Side-chain swaps in an antibody Fv against a DUF4431 protein

The target was a DUF4431 domain-containing protein from Paraburkholderia: MKQTGLFLLLAASAVTAQAQSCPHGSPVRVTGDVPAAISYDMFTRLYPLKADVLARMAAAQQVTMIHDGTVLCTIDDDGVPSPDAVLVAGPQGRMNYWLSRAAVQPLRQ

The starting Fv, numbered sequentially along each chain, was: VH: EVQLVESGGGLVQPGGSLRLSCAASGFTLNTGIINWVRQAPGKGLEWVSWILLAFGYTYYADSVKGRFTISRDNAKNSLSLQMNSLRDEDTAVYYCARFILKGMPDEEDVWGQGTTVTVSS VL: DIQMTQSPSSVSASVGDRVTITCRASQGISDYLAWYQQKPGKAPKFLIYAASNLDSGVPSRFSGSGSGTDFTLTISSLQPEDFATYYCLQDYDLLVTFGGGTKVEIK

The predicted pose of the binder on its target:
């Protein structure tokens, strides 16, 4: 009796490529785990990165970590743009964050 | 009273694995930084790694990167240090510690008693 | 990687002597330097953070100074309980680095 292979073949889920539609900005992907600040002032205090600053700012809810490979939408009008920083909508769209521009890669459709 | 207690040390052959534990009492492992520091017999202190507890973000010395991994067990209020591909130079007393740092001056300096790892043929 | 060079490696001194221990960083670390004391068979004990700030309960005969690359720990009048090995520690970047240690021997 050899009918056991049927239920293993049905376990494959479709792997969907993440397609990001951004209403006012462009999709970017984060490279490496990267700290993200709730304001430009807090972003400027992060660098160069120090463990104690990260710990203090995390405890004060001034910074979070964005996981490697996360896809986010940029926000075009961030008030005072910097060549070193980019403003993005957070992963769930509830918060905006400032990231290092070096830590993001533009995505193409 | 705040305490950190290491456990899980022992004798292991080169290329082997060992899992250390760091249990906290008197405080919850939820914020701040916990370090692993080691000291080879008759030698100085060597920093090994830290974990940023708020996010589980970890950082490692080059000498252990890729071989050692910190994980946490919130149910046990503890951390683990998984040590793989062990070498003779990993022989040391291992401490877990919360440092007082410039940006966190109100933290209490807390060290465990240490647990001994011996890597020997 | 920031290297910390600590000197001397050992010093012999009498009770009441002034002892000075130095620590040099391979690059500027501002005041991101701590000092630890370790007695044989014991975990290290914190003394000083941010180059010059004494921890609570550390005797006032201990002092720290320096900024940038050159730092000192001074014991103004050595006591018998100060026999120990002293370590500097930098926490300027994401890597933490200890100095090699200075063993203080009391004669």
């Amino acid at each position: 009796m050899k009918q056991t292979g049927l239920f293993l073949l049905l376990a494959a889920s479709a792997v969907t490529a993440q397609a990001q539609s951004c209403p006012h900005g462009s999709p970017v992907r984060v490279t490496g785990d990267v700290p993200a600040a709730i304001s430009y002032d807090m972003f400027t205090r992060l660098y160069p990165l120090k463990a104690d600053v990260l710990a203090r700012m995390a405890a004060a809810q001034q910074v979070t970590m964005i996981h490697d490979g996360t896809v986010l939408c940029t926000i075009d009008d961030d008030g005072v743009p910097s060549p070193d920083a980019v403003l993005v909508a957070g992963p769930q769209g509830r918060m905006n964050y400032w990231l290092s521009r070096a830590a993001v890669q533009p995505l193409r459709q | 009273e705040v305490q950190l207690v290491e456990s899980g040390g022992g004798l292991v052959q080169p290329g082997g694995s060992l899992r250390l534990s760091c249990a906290a009492s008197g405080f919850t492992l939820n914020t701040g930084i916990i370090n692993w520091v080691r000291q080879a017999p008759g030698k100085g202190l060597e920093w090994v790694s830290w974990i940023l507890l708020a996010f589980g973000y970890t950082y490692y010395a080059d000498s252990v990167k890729g071989r050692f991994t910190i994980s946490r067990d919130n149910a046990k209020n503890s951390l683990s240090l998984q040590m793989n591909s062990l070498r003779d130079e990993d022989t040391a007393v291992y401490y877990c510690a919360r440092f007082i740092l410039k940006g966190m001056p109100d933290e209490e300096d807390v060290w465990g008693q240490g647990t001994t790892v011996t890597v020997s043929s | 990687d920031i290297q910390m060079t600590q000197s001397p490696s050992s010093v012999s001194a009498s009770v009441g002597d002034r002892v000075t221990i130095t620590c040099r960083a391979s690059q500027g670390i501002s005041d991101y330097l701590a000092w630890y004391q370790q007695k044989p068979g014991k975990a290290p004990k914190f003394l000083i953070y941010a180059a010059s700030n004494l921890d609570s309960g550390v005797p006032s005969r201990f002092s720290g100074s320096g900024s940038g690359t050159d730092f000192t720990l001074t014991i103004s009048s050595l006591q018998p309980e100060d026999f120990a090995t002293y370590y500097c520690l930098q926490d300027y970047d994401l890597l933490v680095t200890f100095g090699g240690g200075t063993k203080v021997e009391i004669k």

All structures and outcomes here are computed predictions, and none has been tested by experiment.

The first mutant, VH I33L/L52A, changed Ile33, which touched target Ala51 and Ala55, and Leu52, which touched target Leu54 and Ala55. It was predicted to bind worse than the start, which remained the incumbent. No reliable pose emerged. Either swap may have loosened the nonpolar fit against this target helix.

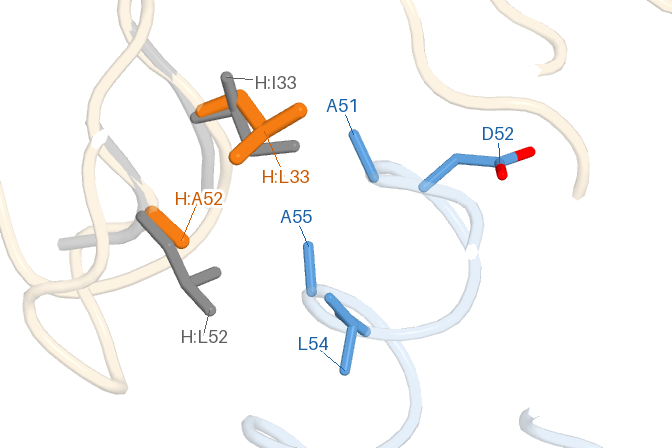
VH I33L/L52A is overlaid on the earlier pose, with old side chains gray, new ones orange, and target Ala51, Leu54 and Ala55 blue. In every panel, a dashed line is a polar contact in that particular model; the discussion ignores those that don't recur across predictions.

VH G103D replaced a CDR-H3 glycine whose backbone hydrogen-bonded to target Asp52. In silico, affinity was on par with the incumbent, and the swap was set aside. The aspartate kept that bond and packed against target Asp52 and Val53, but repulsion between the neighboring carboxylates may have offset the added contact.

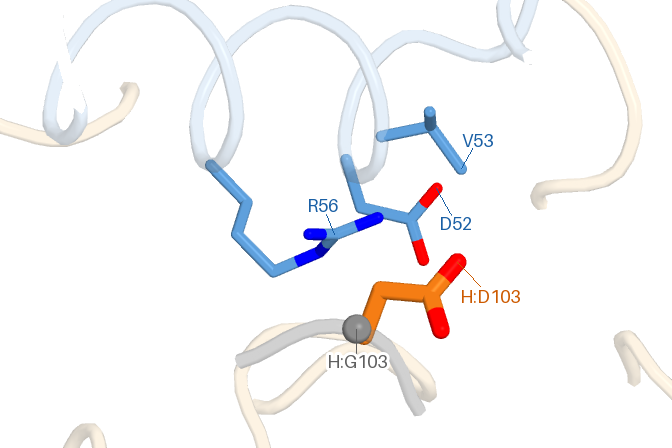
VH G103D is shown with target Asp52, Val53 and Arg56.

VL Y92Q removed a CDR-L3 ring that rested on target Lys50. The swap was not expected to alter affinity and was not kept. Glutamine only grazed target Leu49 and Lys50, but the pose shifted and VH Tyr57 reached target Leu54, perhaps compensating.

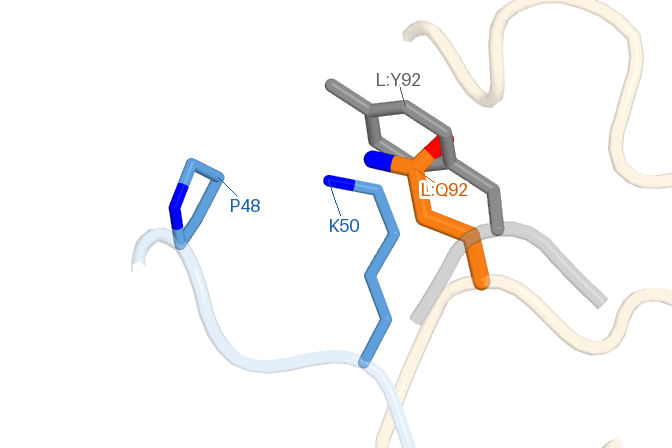
VL Y92Q is shown with target Pro48 and Lys50.

VH G103W returned to the glycine bonded to target Asp52. Predicted binding basically did not move, so glycine stayed. Tryptophan lost the backbone bond and lay against target Arg56, apparently an even trade.

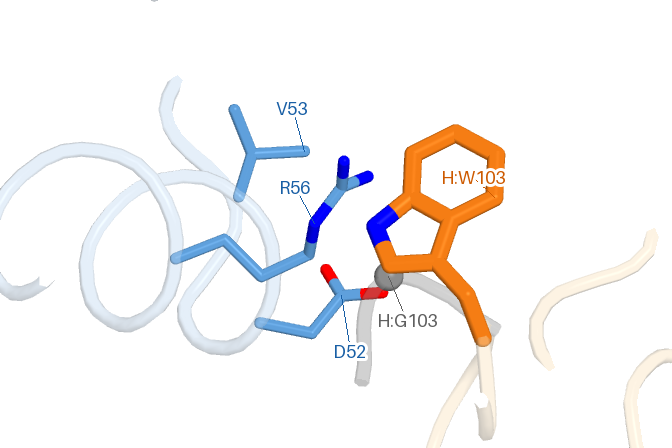
VH G103W is shown with target Asp52, Val53 and Arg56.

VL D91L removed a negative charge close to target Asp52. It hurt modelled binding and was dropped. Relieving repulsion might have seemed helpful, and with no dependable pose, the contacts did not explain the loss.

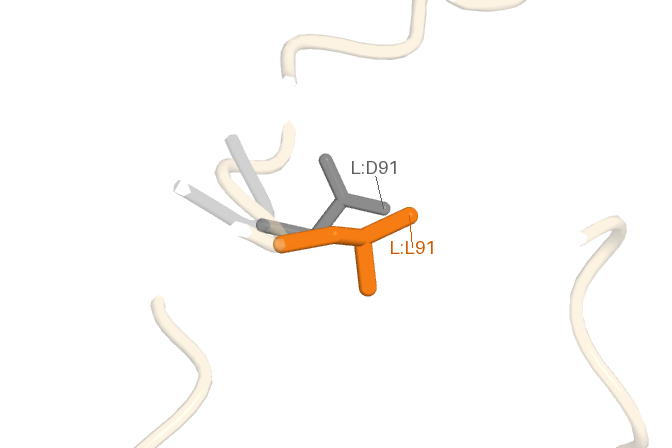
VL D91L is shown with no target residue near enough to draw.

VH G103I/VL L94H changed the same CDR-H3 glycine along with a CDR-L3 leucine that touched target Leu49, Lys50 and Ala51. This mutant was predicted to bind worse than the incumbent and could not be placed confidently. A branched residue may have strained the loop, or polar histidine may have packed poorly.

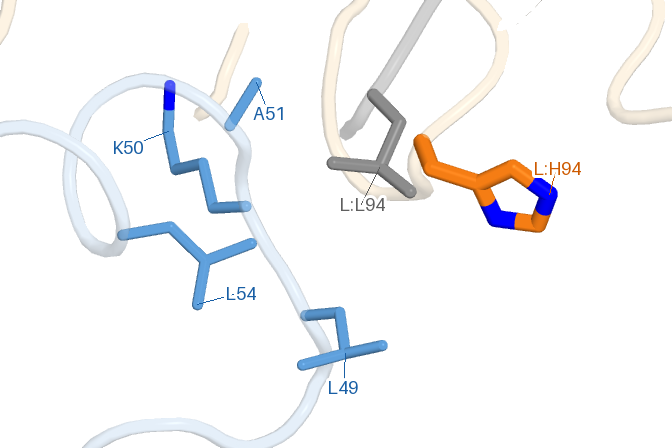
VL L94H is shown with target Leu49, Lys50, Ala51 and Leu54.

VH K102R/VL L94Y altered that leucine again, plus a lysine that just brushed target Asp52. In silico, affinity declined relative to the incumbent. The binding geometry was uncertain, and neither swap could be blamed alone.

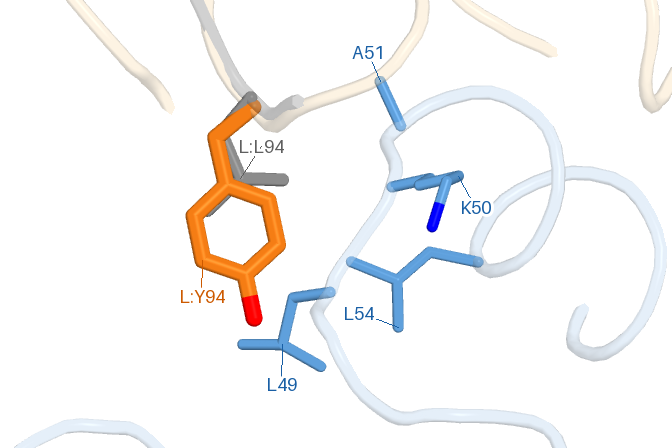
VL L94Y is overlaid on the earlier pose beside target Leu49, Lys50 and Ala51.

VH M104N/VL Y92N replaced a methionine that skimmed target Asp52 and Ala55, and the tyrosine on target Lys50. The pair was expected to leave affinity about the same and was not adopted. VH Asn104 met target Arg56, while VL Asn92 still touched Lys50. The backbone bond to target Asp52 passed from VH Gly103 to VH Lys102, amid other gains and losses that seemingly balanced.

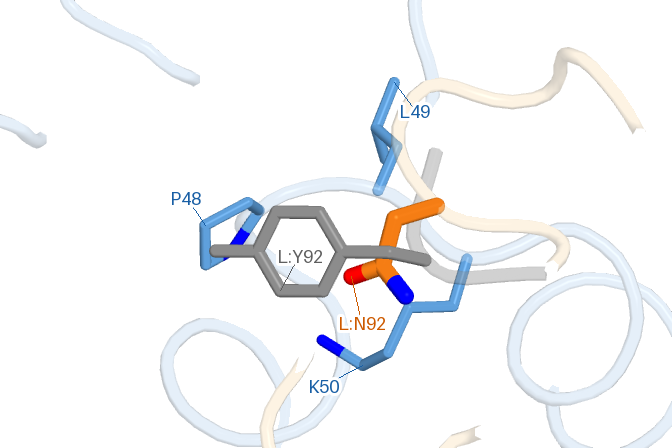
VL Y92N is shown near target Pro48, Leu49 and Lys50, with the old binder overlaid on the new pose.

VH L52W/VL Y92I changed the leucine on target Leu54 and Ala55, and again the tyrosine on target Lys50. The pair pushed predicted binding downward and was discarded. No trustworthy pose resulted. Since VL position 92 had tolerated two other residues, crowding by tryptophan was a plausible but unproven cause.

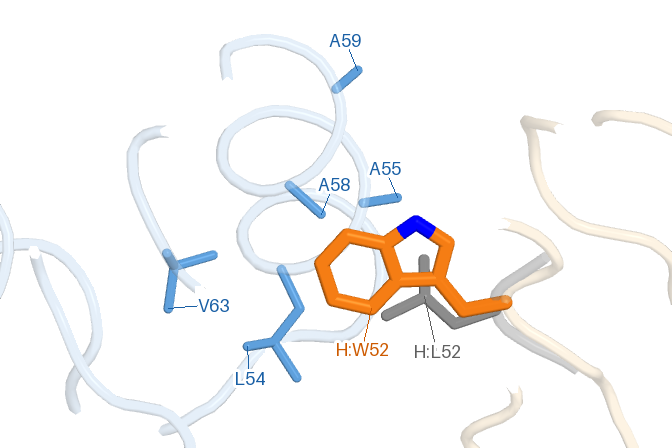
VH L52W is overlaid on the earlier pose beside target Leu54, Ala55 and Ala58.

VL Y32F took the hydroxyl off a CDR-L1 tyrosine lying against target Lys50. This hurt computed binding, so the start remained the incumbent. The pose was unresolved, but the hydroxyl may have suited the charged surroundings of target Lys50 and Asp52.

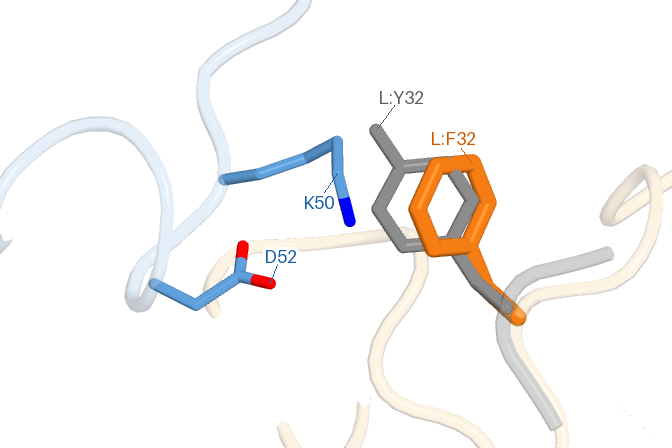
VL Y32F is shown with target Lys50 and Asp52.

VL L94W enlarged the leucine on target Leu49, Lys50 and Ala51. The mutant was predicted to bind better and became the incumbent. Tryptophan kept those contacts and added target Leu6. As the pose shifted, VH Tyr57 hydrogen-bonded to target Asp33, VH Phe55 reached target Leu54 and VH Thr31 reached target Ala59, while VL Tyr32 eased off Lys50. The gain may have reflected this repositioning as much as the larger side chain.

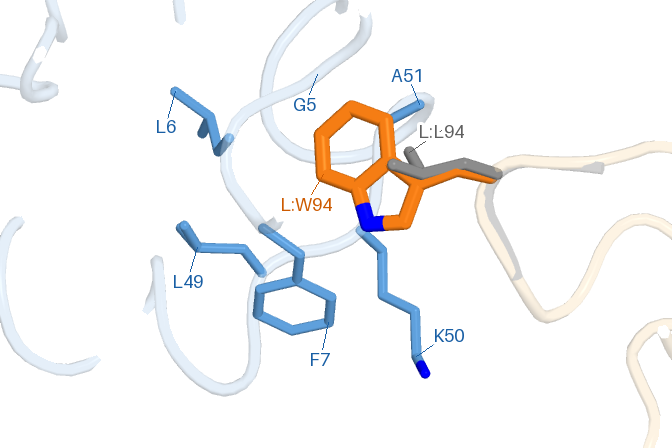
VL L94W is shown near target Leu6, Leu49, Lys50 and Ala51, with the old binder overlaid on the new pose.

VH Y57V/L101Q replaced the tyrosine that bonded to target Asp33 and touched target Met65, and a leucine against target Asp52. In silico, affinity roughly matched the incumbent, which was retained. Valine made no lasting contact, while glutamine stayed on Asp52. Either the tyrosine contributed little or a polar partner for the aspartate made up the loss.

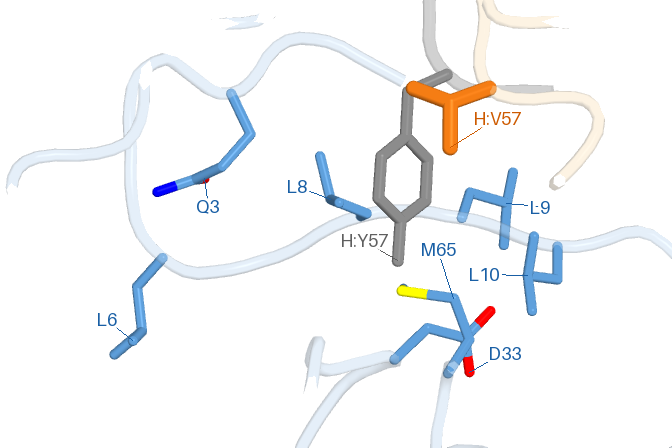
VH Y57V is shown with target residues including Leu6, Asp33 and Met65.

VL Y32F/Y92N changed two tyrosines, the first now only grazing target Lys50 and Asp52, the second still against Lys50. The pair was expected to lower affinity sharply and was rejected. No convincing pose was found. The result echoed the earlier cost of VL Y32F, possibly compounded by losing the other ring.

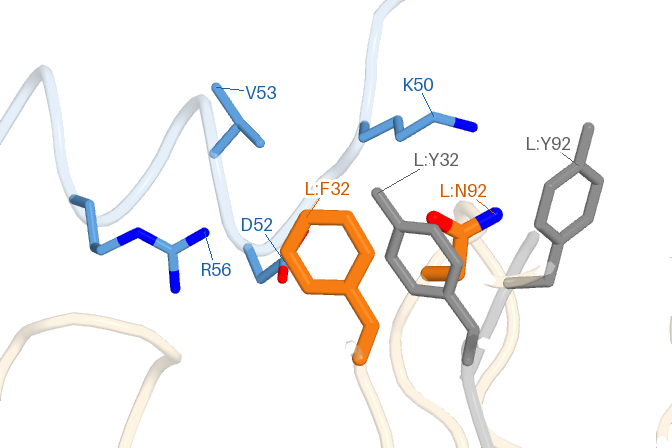
VL Y32F/Y92N is shown with target Lys50, Asp52, Val53 and Arg56.

VH F55I/G56D changed a CDR-H2 phenylalanine touching target Leu54, Ala58, Thr64 and Met65, and a glycine with no stable contact. The pair pushed predicted binding upward and joined the incumbent. Isoleucine kept all but Leu54, and aspartate found no steady partner. The pose shifted, bringing VH Leu52 and Ala54 onto target Ala58, and VH Ala54 onto target Ala59, while VH Trp50 left target Ala51. The loop may have settled closer to the helix, through either swap.

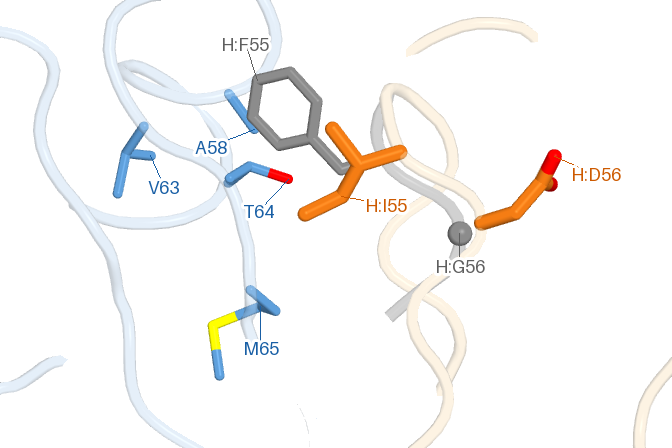
VH F55I/G56D is shown near target Ala58, Thr64 and Met65, with the old binder overlaid on the new pose.

VL V96F enlarged a CDR-L3 valine that had no consistent target contact. It helped modelled binding and was carried forward. Phenylalanine reached target Ala51, as did VH Trp50 once more. Covering that small nonpolar residue probably outweighed VH Leu52 leaving target Ala58 and VL Asp91 approaching the like charge of target Asp52.

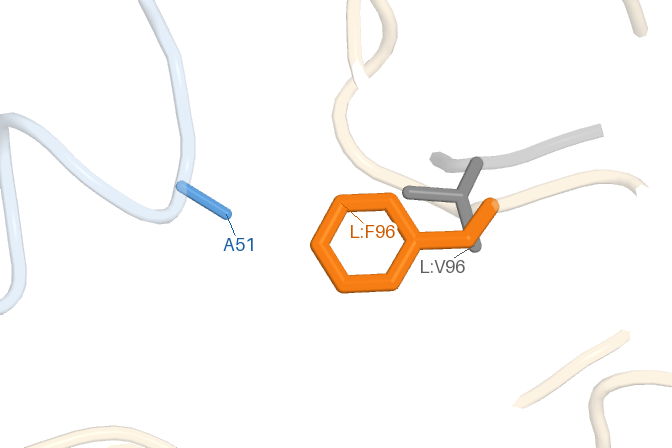
VL V96F is shown with target Ala51.

VH I33N put an amide in place of the CDR-H1 isoleucine on target Ala51 and Ala55. The mutant was predicted to bind far worse, so isoleucine stayed. There was no reliable pose, but alanine methyl groups offer an amide no hydrogen bonds, so burying it there was likely costly.

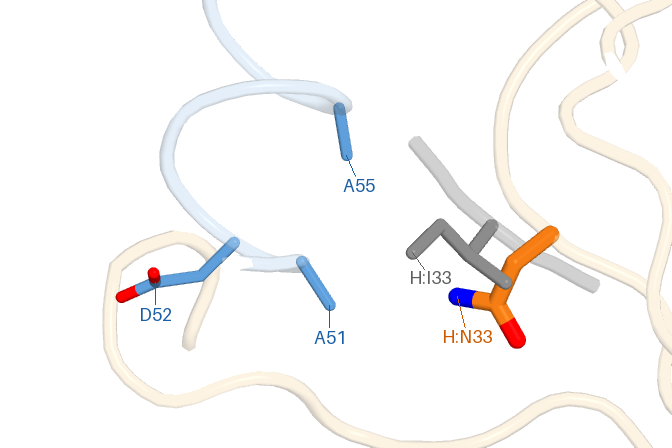
VH I33N is shown with target Ala51, Asp52 and Ala55.

VH Y59E/VL W94T replaced a tyrosine without steady contact and the tryptophan, by then on target Leu49, Ala51 and Leu54. In silico, affinity improved over the incumbent, and both swaps were kept. Threonine touched target Leu49 and Lys50, while glutamate had no stable partner. VH Tyr57 traded its bond to target Asp33 for packing against target Pro35 and Leu54, VH Met104 met target Ala55, and VL Asp91 no longer sat close to target Asp52. With VL Phe96 covering Ala51, bulk at VL position 94 may have become unnecessary, though neither swap was tried alone.

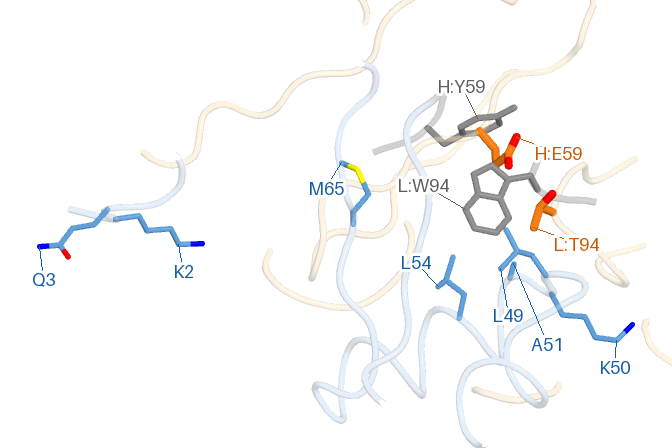
VH Y59E/VL W94T is shown with target residues including Leu49, Lys50, Ala51 and Leu54.

The best design overall carried VH F55I/G56D/Y59E and VL L94T/V96F and was predicted to bind far better than the start, with a confidently modelled interface: VH: EVQLVESGGGLVQPGGSLRLSCAASGFTLNTGIINWVRQAPGKGLEWVSWILLAIDYTEYADSVKGRFTISRDNAKNSLSLQMNSLRDEDTAVYYCARFILKGMPDEEDVWGQGTTVTVSS VL: DIQMTQSPSSVSASVGDRVTITCRASQGISDYLAWYQQKPGKAPKFLIYAASNLDSGVPSRFSGSGSGTDFTLTISSLQPEDFATYYCLQDYDTLFTFGGGTKVEIK

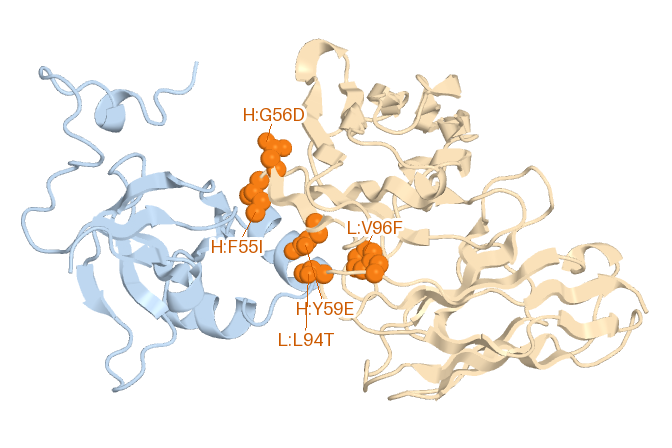
The final complex is shown with the target pale blue, the binder pale orange and side chains that differ from the start as orange spheres.

The predictions favored nonpolar cover for the target helix face formed by Ala51, Leu54, Ala55 and Ala58. VH Ile33, Trp50, Leu52 and Ala54 and VL Phe96 supplied it, while VH Ile55 and Tyr57 extended onto the strand bearing target Met65. Around target Lys50 they favored VL Tyr32 with its hydroxyl. Backbone hydrogen bonds completed the site, from VL Tyr92 and Asp93 to target Lys50 and Ala51, and from VH Gly103 to target Asp52 and Arg56.

VH position 103 and VL position 92 each tolerated some very different side chains, and VL position 94 followed no simple size rule. The changes to avoid were a polar residue at VH position 33, phenylalanine at VL position 32 and leucine in place of VL Asp91. Greatly shrinking or enlarging VH Leu52 also looked unfavorable, although that evidence came only from paired swaps.